The target is an HPt domain-containing protein from Victivallales: MNEQFRAHLAGTLGIDDAELQDELIAEYKRTVTDSIAQMKEAAAAVDFERLRRLGHALKGCALNIGHPAAHECSLGIENGAKESDIAACNARIAELIRLAAELE

The starting binder is a nanobody, numbered sequentially along its chain: EVQLQASGGGLVQPGGSLRLSCAASGITLTIYSMSWYRQAPGKQREVVATIKINGDINYQDSVEGRFTISRDMAKNTVYLQMNSLKPEDTAVYFCNAEALFGPDLDYWGQGTQVTVSS

In silico complex, binder last:
């Protein structure tokens, strides 16, 4: 997946320095991990406003790094939260956890 | 802890120059877009200059040609060179660091006062 992210950073954002790309990819991976932890807490509390905000923020991060699968999951969490659909949110959080494991 | 320390403000006559500095700690400038903002009394804070992660630079129209933003990665510091200063440049100037990942990852420095007066 890192090569996909490098291509997006270079092609879309003009960021083609390899060391800079490495730093940004590492920061993205940390952001995903932190977001998932917060999403789990918000889902356990059935806090839809927090889930909406978390989904919205990670959606933007996934767009910036070029990670369509994570963008789609984050959008699903945001929309599920807007509709007060905790089952939809939990399903997408589970998908996001699997995607995060693939970043390793 | 992330800290942005802005300095270099002061009182100067019209046509004069000042150089503002923003020393960063707790982050490295390489993965942040750095901006200078200013806020005049009774006005909203406005962006003056930005240097993006990829090195692209943007200026507010009213300062273009007079102000120069730069960064020194070794000193982890961003600068704003301000030439041909005018009374309308009088404001408190703030530095800002924005991460690529999320609009909520903004860090702000303390302001430094710039006063341009006869």
């Amino acid at each position: 997946m890192n090569e996909q992210f490098r291509a997006h950073l270079a092609g879309t954002l003009g960021i083609d320095d390899a060391e800079l790309q490495d730093e940004l990819i590492a920061e993205y991976k940390r952001t995903v991990t932190d977001s998932i932890a917060q999403m789990k807490e918000a889902a356990a509390a059935v806090d839809f406003e927090r889930l909406r905000r978390l989904g919205h923020a990670l959606k933007g991060c996934a767009l910036n790094i070029g990670h369509p699968a994570a963008h789609e999951c984050s959008l699903g969490i945001e929309n599920g939260a807007k509709e007060s659909d905790i089952a939809a949110c939990n399903a997408r959080i589970a998908e996001l956890i699997r995607l995060a494991a693939e970043l390793e | 802890e992330v800290q942005l320390q802005a300095s270099g403000g002061g009182l100067v006559q019209p046509g004069g120059s000042l150089r503002l500095s923003c020393a960063a700690s707790g982050i490295t400038l390489t993965i942040y877009s750095m901006s200078w903002y200013r806020q005049a009394p009774g006005k909203q804070r406005e962006v003056v200059a930005t240097i993006k992660i990829n090195g692209d630079i943007n200026y507010q129209d009213s300062v273009e040609g007079r102000f120069t933003i730069s960064r020194d990665m070794a000193k982890n510091t961003v600068y704003l060179q301000m030439n041909s200063l005018k009374p309308e440049d009088t404001a408190v100037y703030f530095c800002n660091a924005e991460a690529l990942f999320g609009p909520d990852l903004d860090y702000w420095g303390q302001g430094t006062q710039v006063t341009v007066s006869s």

The site is a largely helical surface where nonpolar side chains lie beside acidic ones. From the binder's CDR3, F101 rests against target L24, E27, Y28, C61 and I65, while L100 meets target L13, L24 and N64 and hydrogen-bonds to N64 through its backbone. In CDR2, I53 covers target I15, L20 and L24, and N54 hydrogen-bonds to the backbone of target L13. In CDR1, T30 hydrogen-bonds to target E23, and I31 lies against target E23 and L24.

All structures and outcomes here are computed, not measured: they reflect how a structure prediction model judges each variant's interface. Each candidate is built on the best design so far and compared with it.

The first candidate, F101M, is predicted to be harmless. Methionine keeps the ring's contacts with target E27, Y28, C61 and I65, and trades L24 for N64. A flexible nonpolar chain can apparently stand in for the ring, but with no advantage, F101 stays.

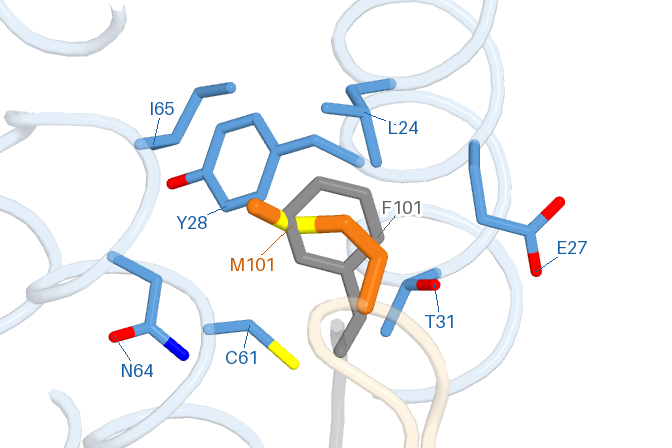
F101M beside target L24, E27, Y28, C61, N64 and I65, with the old side chain gray, the new one orange and target residues blue. Dashes in these pictures mark polar contacts in a single prediction; the text counts only contacts that most of the models share.

I31V+F101Y is predicted to be very harmful. The model cannot place this binder reliably, so its contacts are unknown. Valine shortens the side chain facing target E23 and L24, and tyrosine brings a hydroxyl to a largely nonpolar patch. Either could contribute.

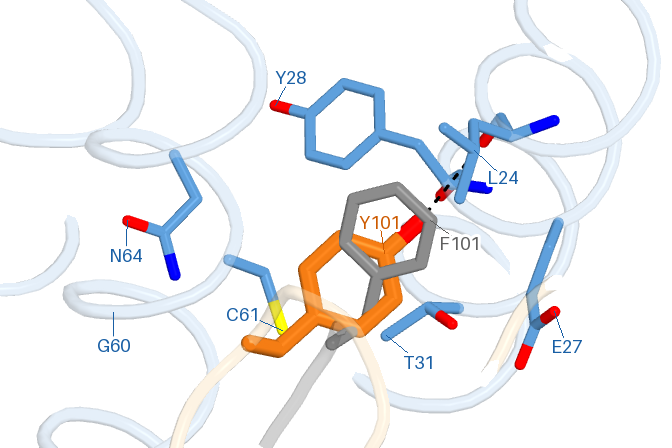
F101Y near target L24, E27, Y28 and C61.

N54Y is also predicted to be very harmful, and leaves the binding mode uncertain. The small amide it removes hydrogen-bonds to the backbone of target L13. A bulky ring probably cannot reproduce that close polar fit.

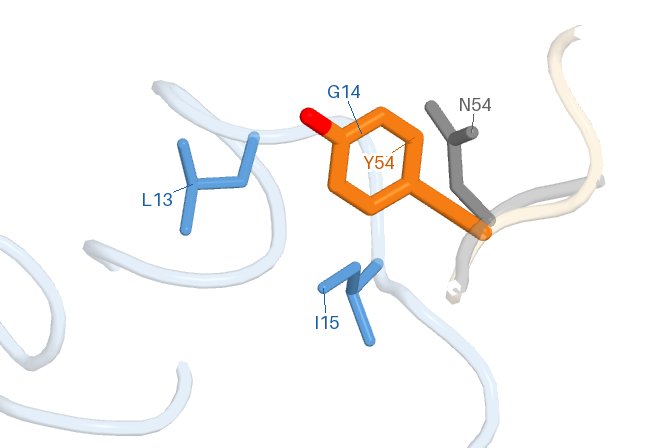
N54Y laid onto the earlier design's pose, beside target L13, G14 and I15.

For L100I, the prediction is harmful, again without a dependable pose. Isoleucine is as hydrophobic as leucine but branches closer to the backbone. Shape therefore seems to matter where the binder fits against target L13, L24 and N64.

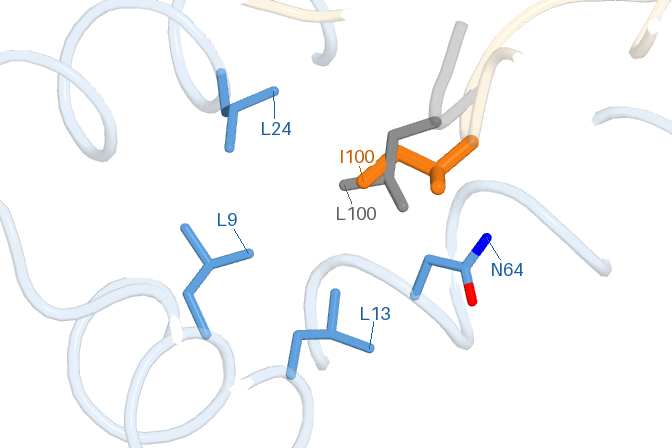
L100I among target L9, L13, L24 and N64.

T30S+G102R comes out as harmless in the prediction. Serine keeps threonine's hydrogen bond to target E23. Where G102 only grazes target C61, arginine forms salt bridges with target E27 and D34. These bring no net gain, perhaps because exposed charges are already well satisfied by water, and neither change is kept.

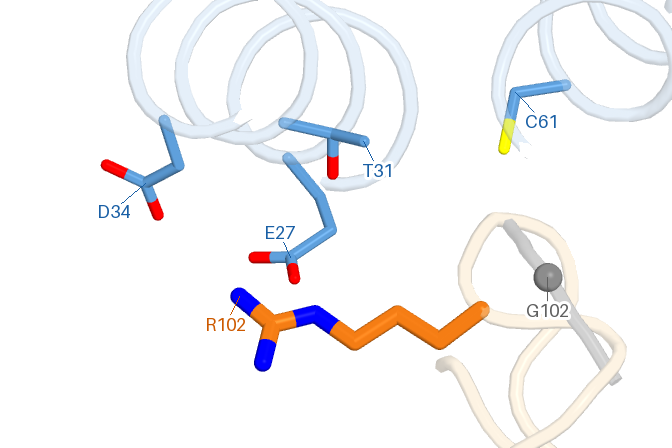
G102R with target E27, T31, D34 and C61.

F101Y on its own is predicted to be harmful, and the model finds no convincing placement. The added hydroxyl may crowd the patch around target Y28, C61 and I65, or be buried without a partner. The loss is smaller than with I31V+F101Y, suggesting that valine adds a cost in that pair.

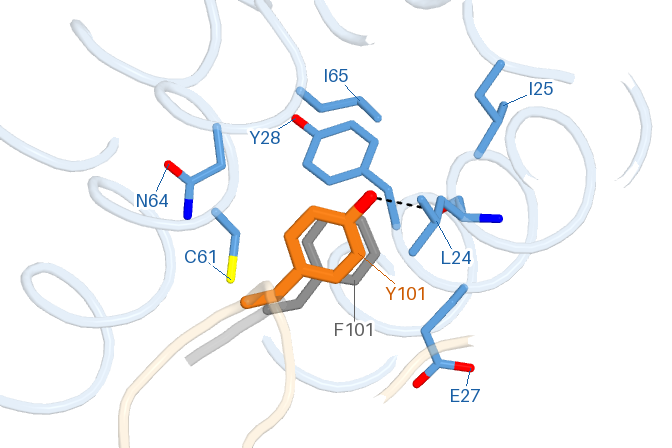
F101Y against target L24, Y28, C61, N64 and I65.

I53S+L100R is predicted to be strongly harmful, with no trustworthy pose. It puts a small polar group where I53 covers target I15, L20 and L24, and a charge where L100 meets target L13 and L24. Lost hydrophobic packing is a likely cause, though the two changes cannot be separated.

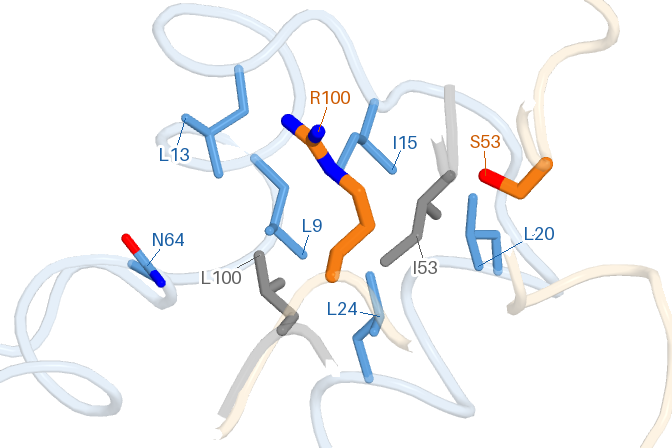
I53S+L100R near target L13, I15, L20, L24 and N64.

T30R is predicted to be helpful. The hydrogen bond to target E23 becomes a salt bridge, and arginine's long stem lies against target L20. Binder F101 also picks up target T31. Arginine seems to suit a spot where an acid adjoins a nonpolar side chain, and this becomes the best design so far.

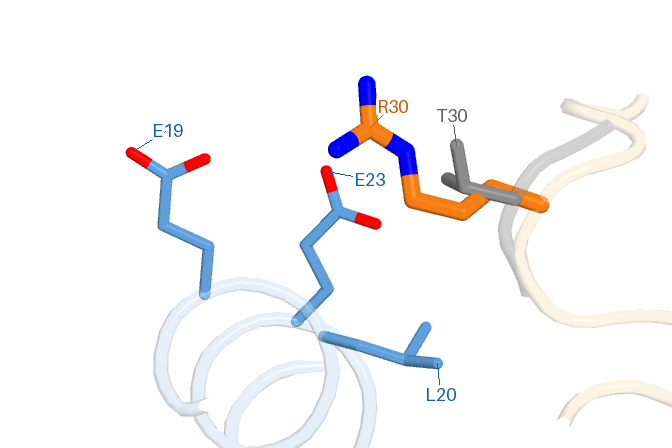
T30R beside target E19, L20 and E23.

With I31G+I53L, the predicted effect is very harmful, and the complex cannot be modelled with confidence. Glycine removes the side chain that now rests on target L24 and E27, and may loosen CDR1. Leucine reshapes the contact with target I15 and L20. Their separate shares are unknown.

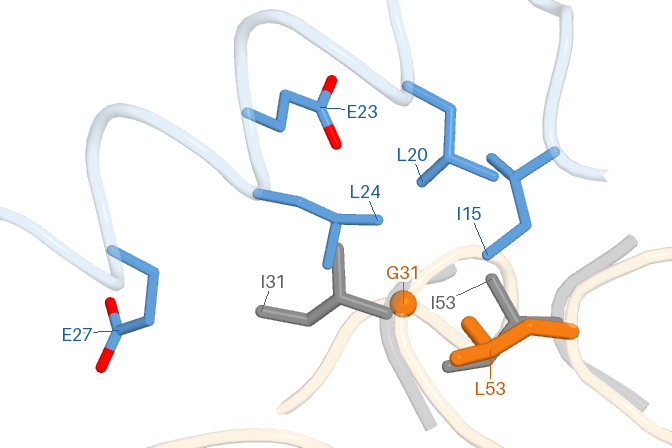
I31G+I53L near target I15, L20, E23, L24 and E27.

I31P is predicted to be harmful. In place of isoleucine's packing on target L24 and E27, proline only brushes target L20, E23 and L24. Binder F101 gains target N64 but loses target T31. Proline's short reach and constrained backbone probably fit this loop position poorly.

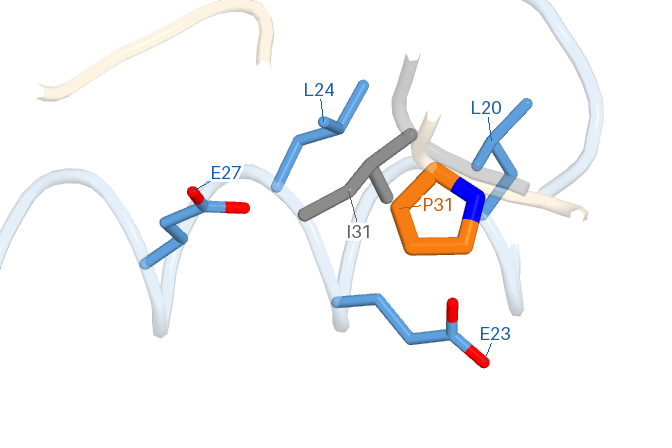
I31P beside target L20, E23, L24 and E27.

F101V+P103S is predicted to be harmless. Valine holds target E27, Y28 and C61 but gives up L24, T31 and I65. Serine skims target T31 and D34, where proline has no lasting contact, and the backbone of binder G102 gains a hydrogen bond to target T31. That bond may offset the lost packing, so valine alone is not shown to be neutral. The pair is not carried forward.

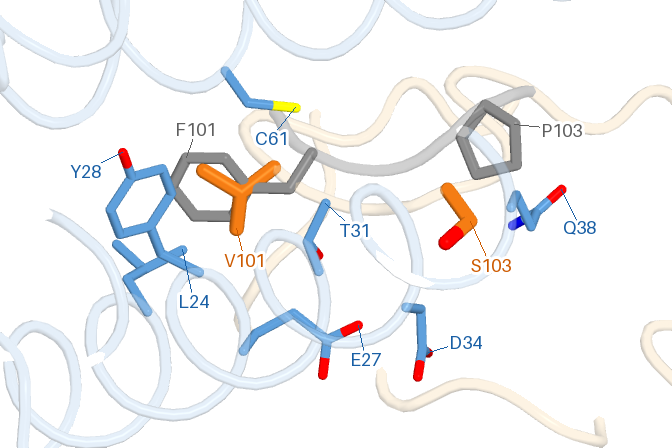
F101V+P103S with target E27, Y28, T31, D34 and C61.

The prediction for N54D is strongly harmful, with no reliable pose. In the best design so far, N54 hydrogen-bonds to the backbone of target L13 and nestles against target G14 and I15. Aspartate is nearly the same size, but is charged and lacks the amide's hydrogen-bond donor. Together with N54Y, this suggests a need for a compact, neutral donor.

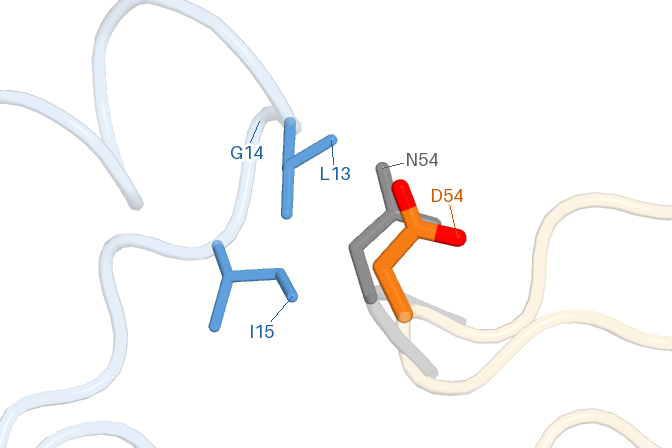
N54D next to target L13, G14 and I15.

I31L+F101L is predicted to be harmful. Binder L31 keeps target L24 and shifts from E27 to E23, while L101 retains the ring's partners except target T31. Such modest differences do not clearly explain the loss or show which change causes it.

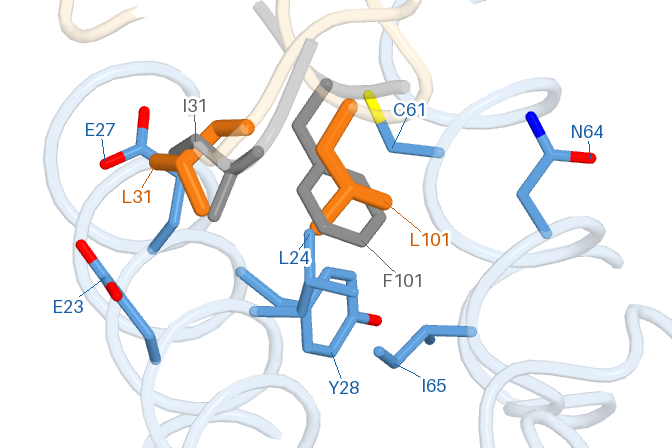
I31L+F101L among target E23, L24, E27, Y28, C61 and I65.

L105F is predicted to be helpful. Leucine at this CDR3 position has no persistent contact, whereas phenylalanine reaches target A57 and C61. Binder N54 also gains a hydrogen bond to the backbone of target G14. The broad ring plausibly extends the interface over a helix face lined with small side chains. The best design so far now carries T30R+L105F.

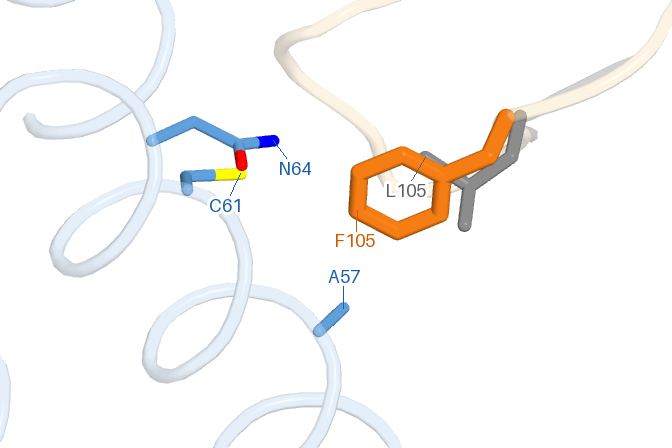
L105F beside target A57, C61 and N64.

T28I+F101I is predicted to be harmful. Binder position 28 loses its faint contact with target E23, and I101 keeps the ring's partners apart from target T31. Elsewhere, binder N54 loses its bond to target G14 and its packing on target I15, and binder F105 leaves target C61. The pair appears to disturb the fit well beyond the changed positions.

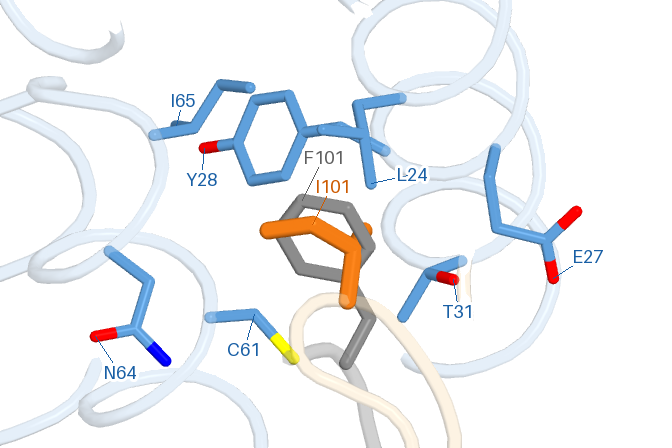
F101I near target L24, E27, Y28, T31, C61 and I65.

For L29K+R30T, the predicted effect is helpful. Lysine comes lightly against target E27, where leucine makes no steady contact. The restored threonine gives up arginine's contacts with target L20 and E23, instead lying on target L24 and bonding to target E27 through both backbone and side chain. Binder Y32 gains target L13 and I15, while binder I31 leaves target L24 and E27, and binder N54 leaves target I15.

CDR1 thus seems to settle into a different arrangement. Since threonine alone would simply undo the helpful T30R, the gain probably depends on lysine, though L29K is not tested alone. This becomes the best design so far, with L105F retained.

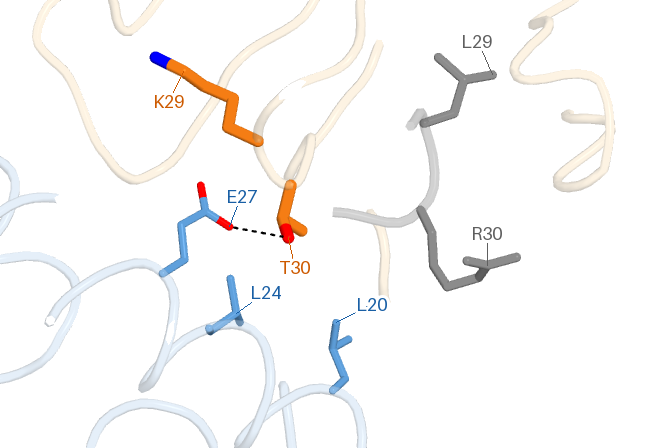
L29K+R30T with target L20, L24 and E27, the old binder laid onto the new pose.

F101L+F105G is predicted to be very harmful. Leucine keeps all of F101's current partners, but glycine abandons the contacts of F105 with target A57, G60 and C61. Binder K29 moves against target E27, while binder Y32 loses target L13 and binder N54 loses its bond to target G14. The contacts point toward the missing F105 ring, although leucine may share the cost.

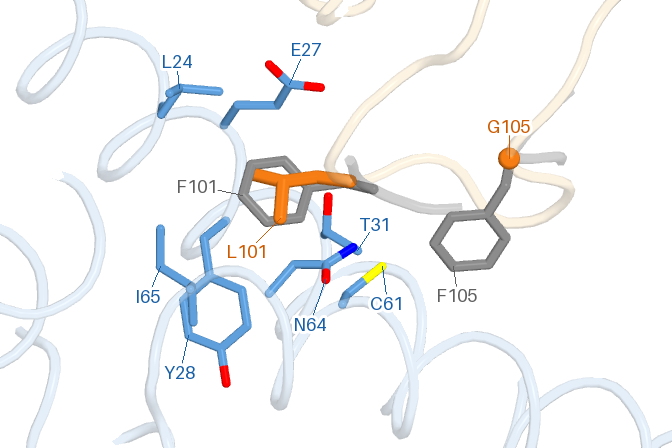
F101L+F105G near target L24, E27, Y28, C61 and I65.

F101Q is predicted to be strongly harmful, leaving no credible pose. Glutamine is close in length to the methionine tolerated earlier, which suggests that the trouble is its polar amide facing target L24, Y28, C61 and I65.

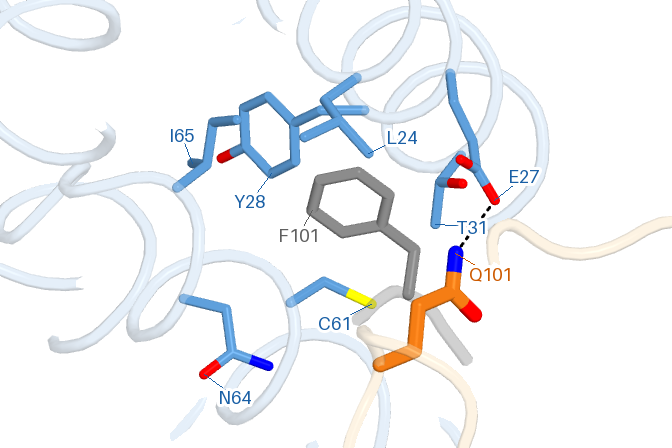
F101Q among target L24, E27, Y28, C61 and I65.

The best design overall differs from the start by L29K+L105F, with position 30 back at threonine. Its interface is modelled with confidence, and it is predicted to bind far better than the starting nanobody: EVQLQASGGGLVQPGGSLRLSCAASGITKTIYSMSWYRQAPGKQREVVATIKINGDINYQDSVEGRFTISRDMAKNTVYLQMNSLKPEDTAVYFCNAEALFGPDFDYWGQGTQVTVSS

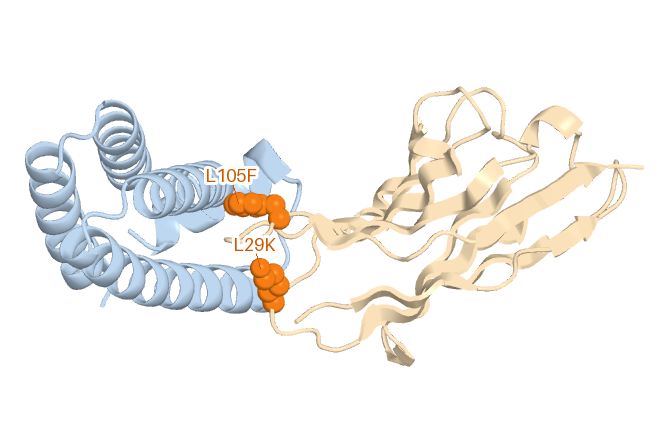
The whole final complex, with the target pale blue, the binder pale orange and the side chains that differ from the start as orange spheres.

For this target, the predictions favor a hydrophobic core supplied by CDR3. Binder L100 fits against target L13, L24 and N64, F101 covers target L24, E27, Y28, C61 and I65, and F105 extends the interface over target A57, G60 and C61. Position 101 also tolerates methionine. Binder Y32 and I53 add nonpolar cover around target L13, I15 and L20.

Around that core, they favor well-placed polar groups: the neutral amide of binder N54 against the target's loop backbone, and binder T30 bonded to target E27 with K29 alongside. Arginine at position 30 helps in the earlier CDR1 arrangement, but added salt bridges do not guarantee a gain, as the candidate carrying G102R shows.

The predictions argue against tyrosine or glutamine at binder position 101, isoleucine at 100, aspartate or tyrosine at 54, and proline at 31. Combinations that strip nonpolar side chains from positions 31, 53, 100 or 105 also fare badly.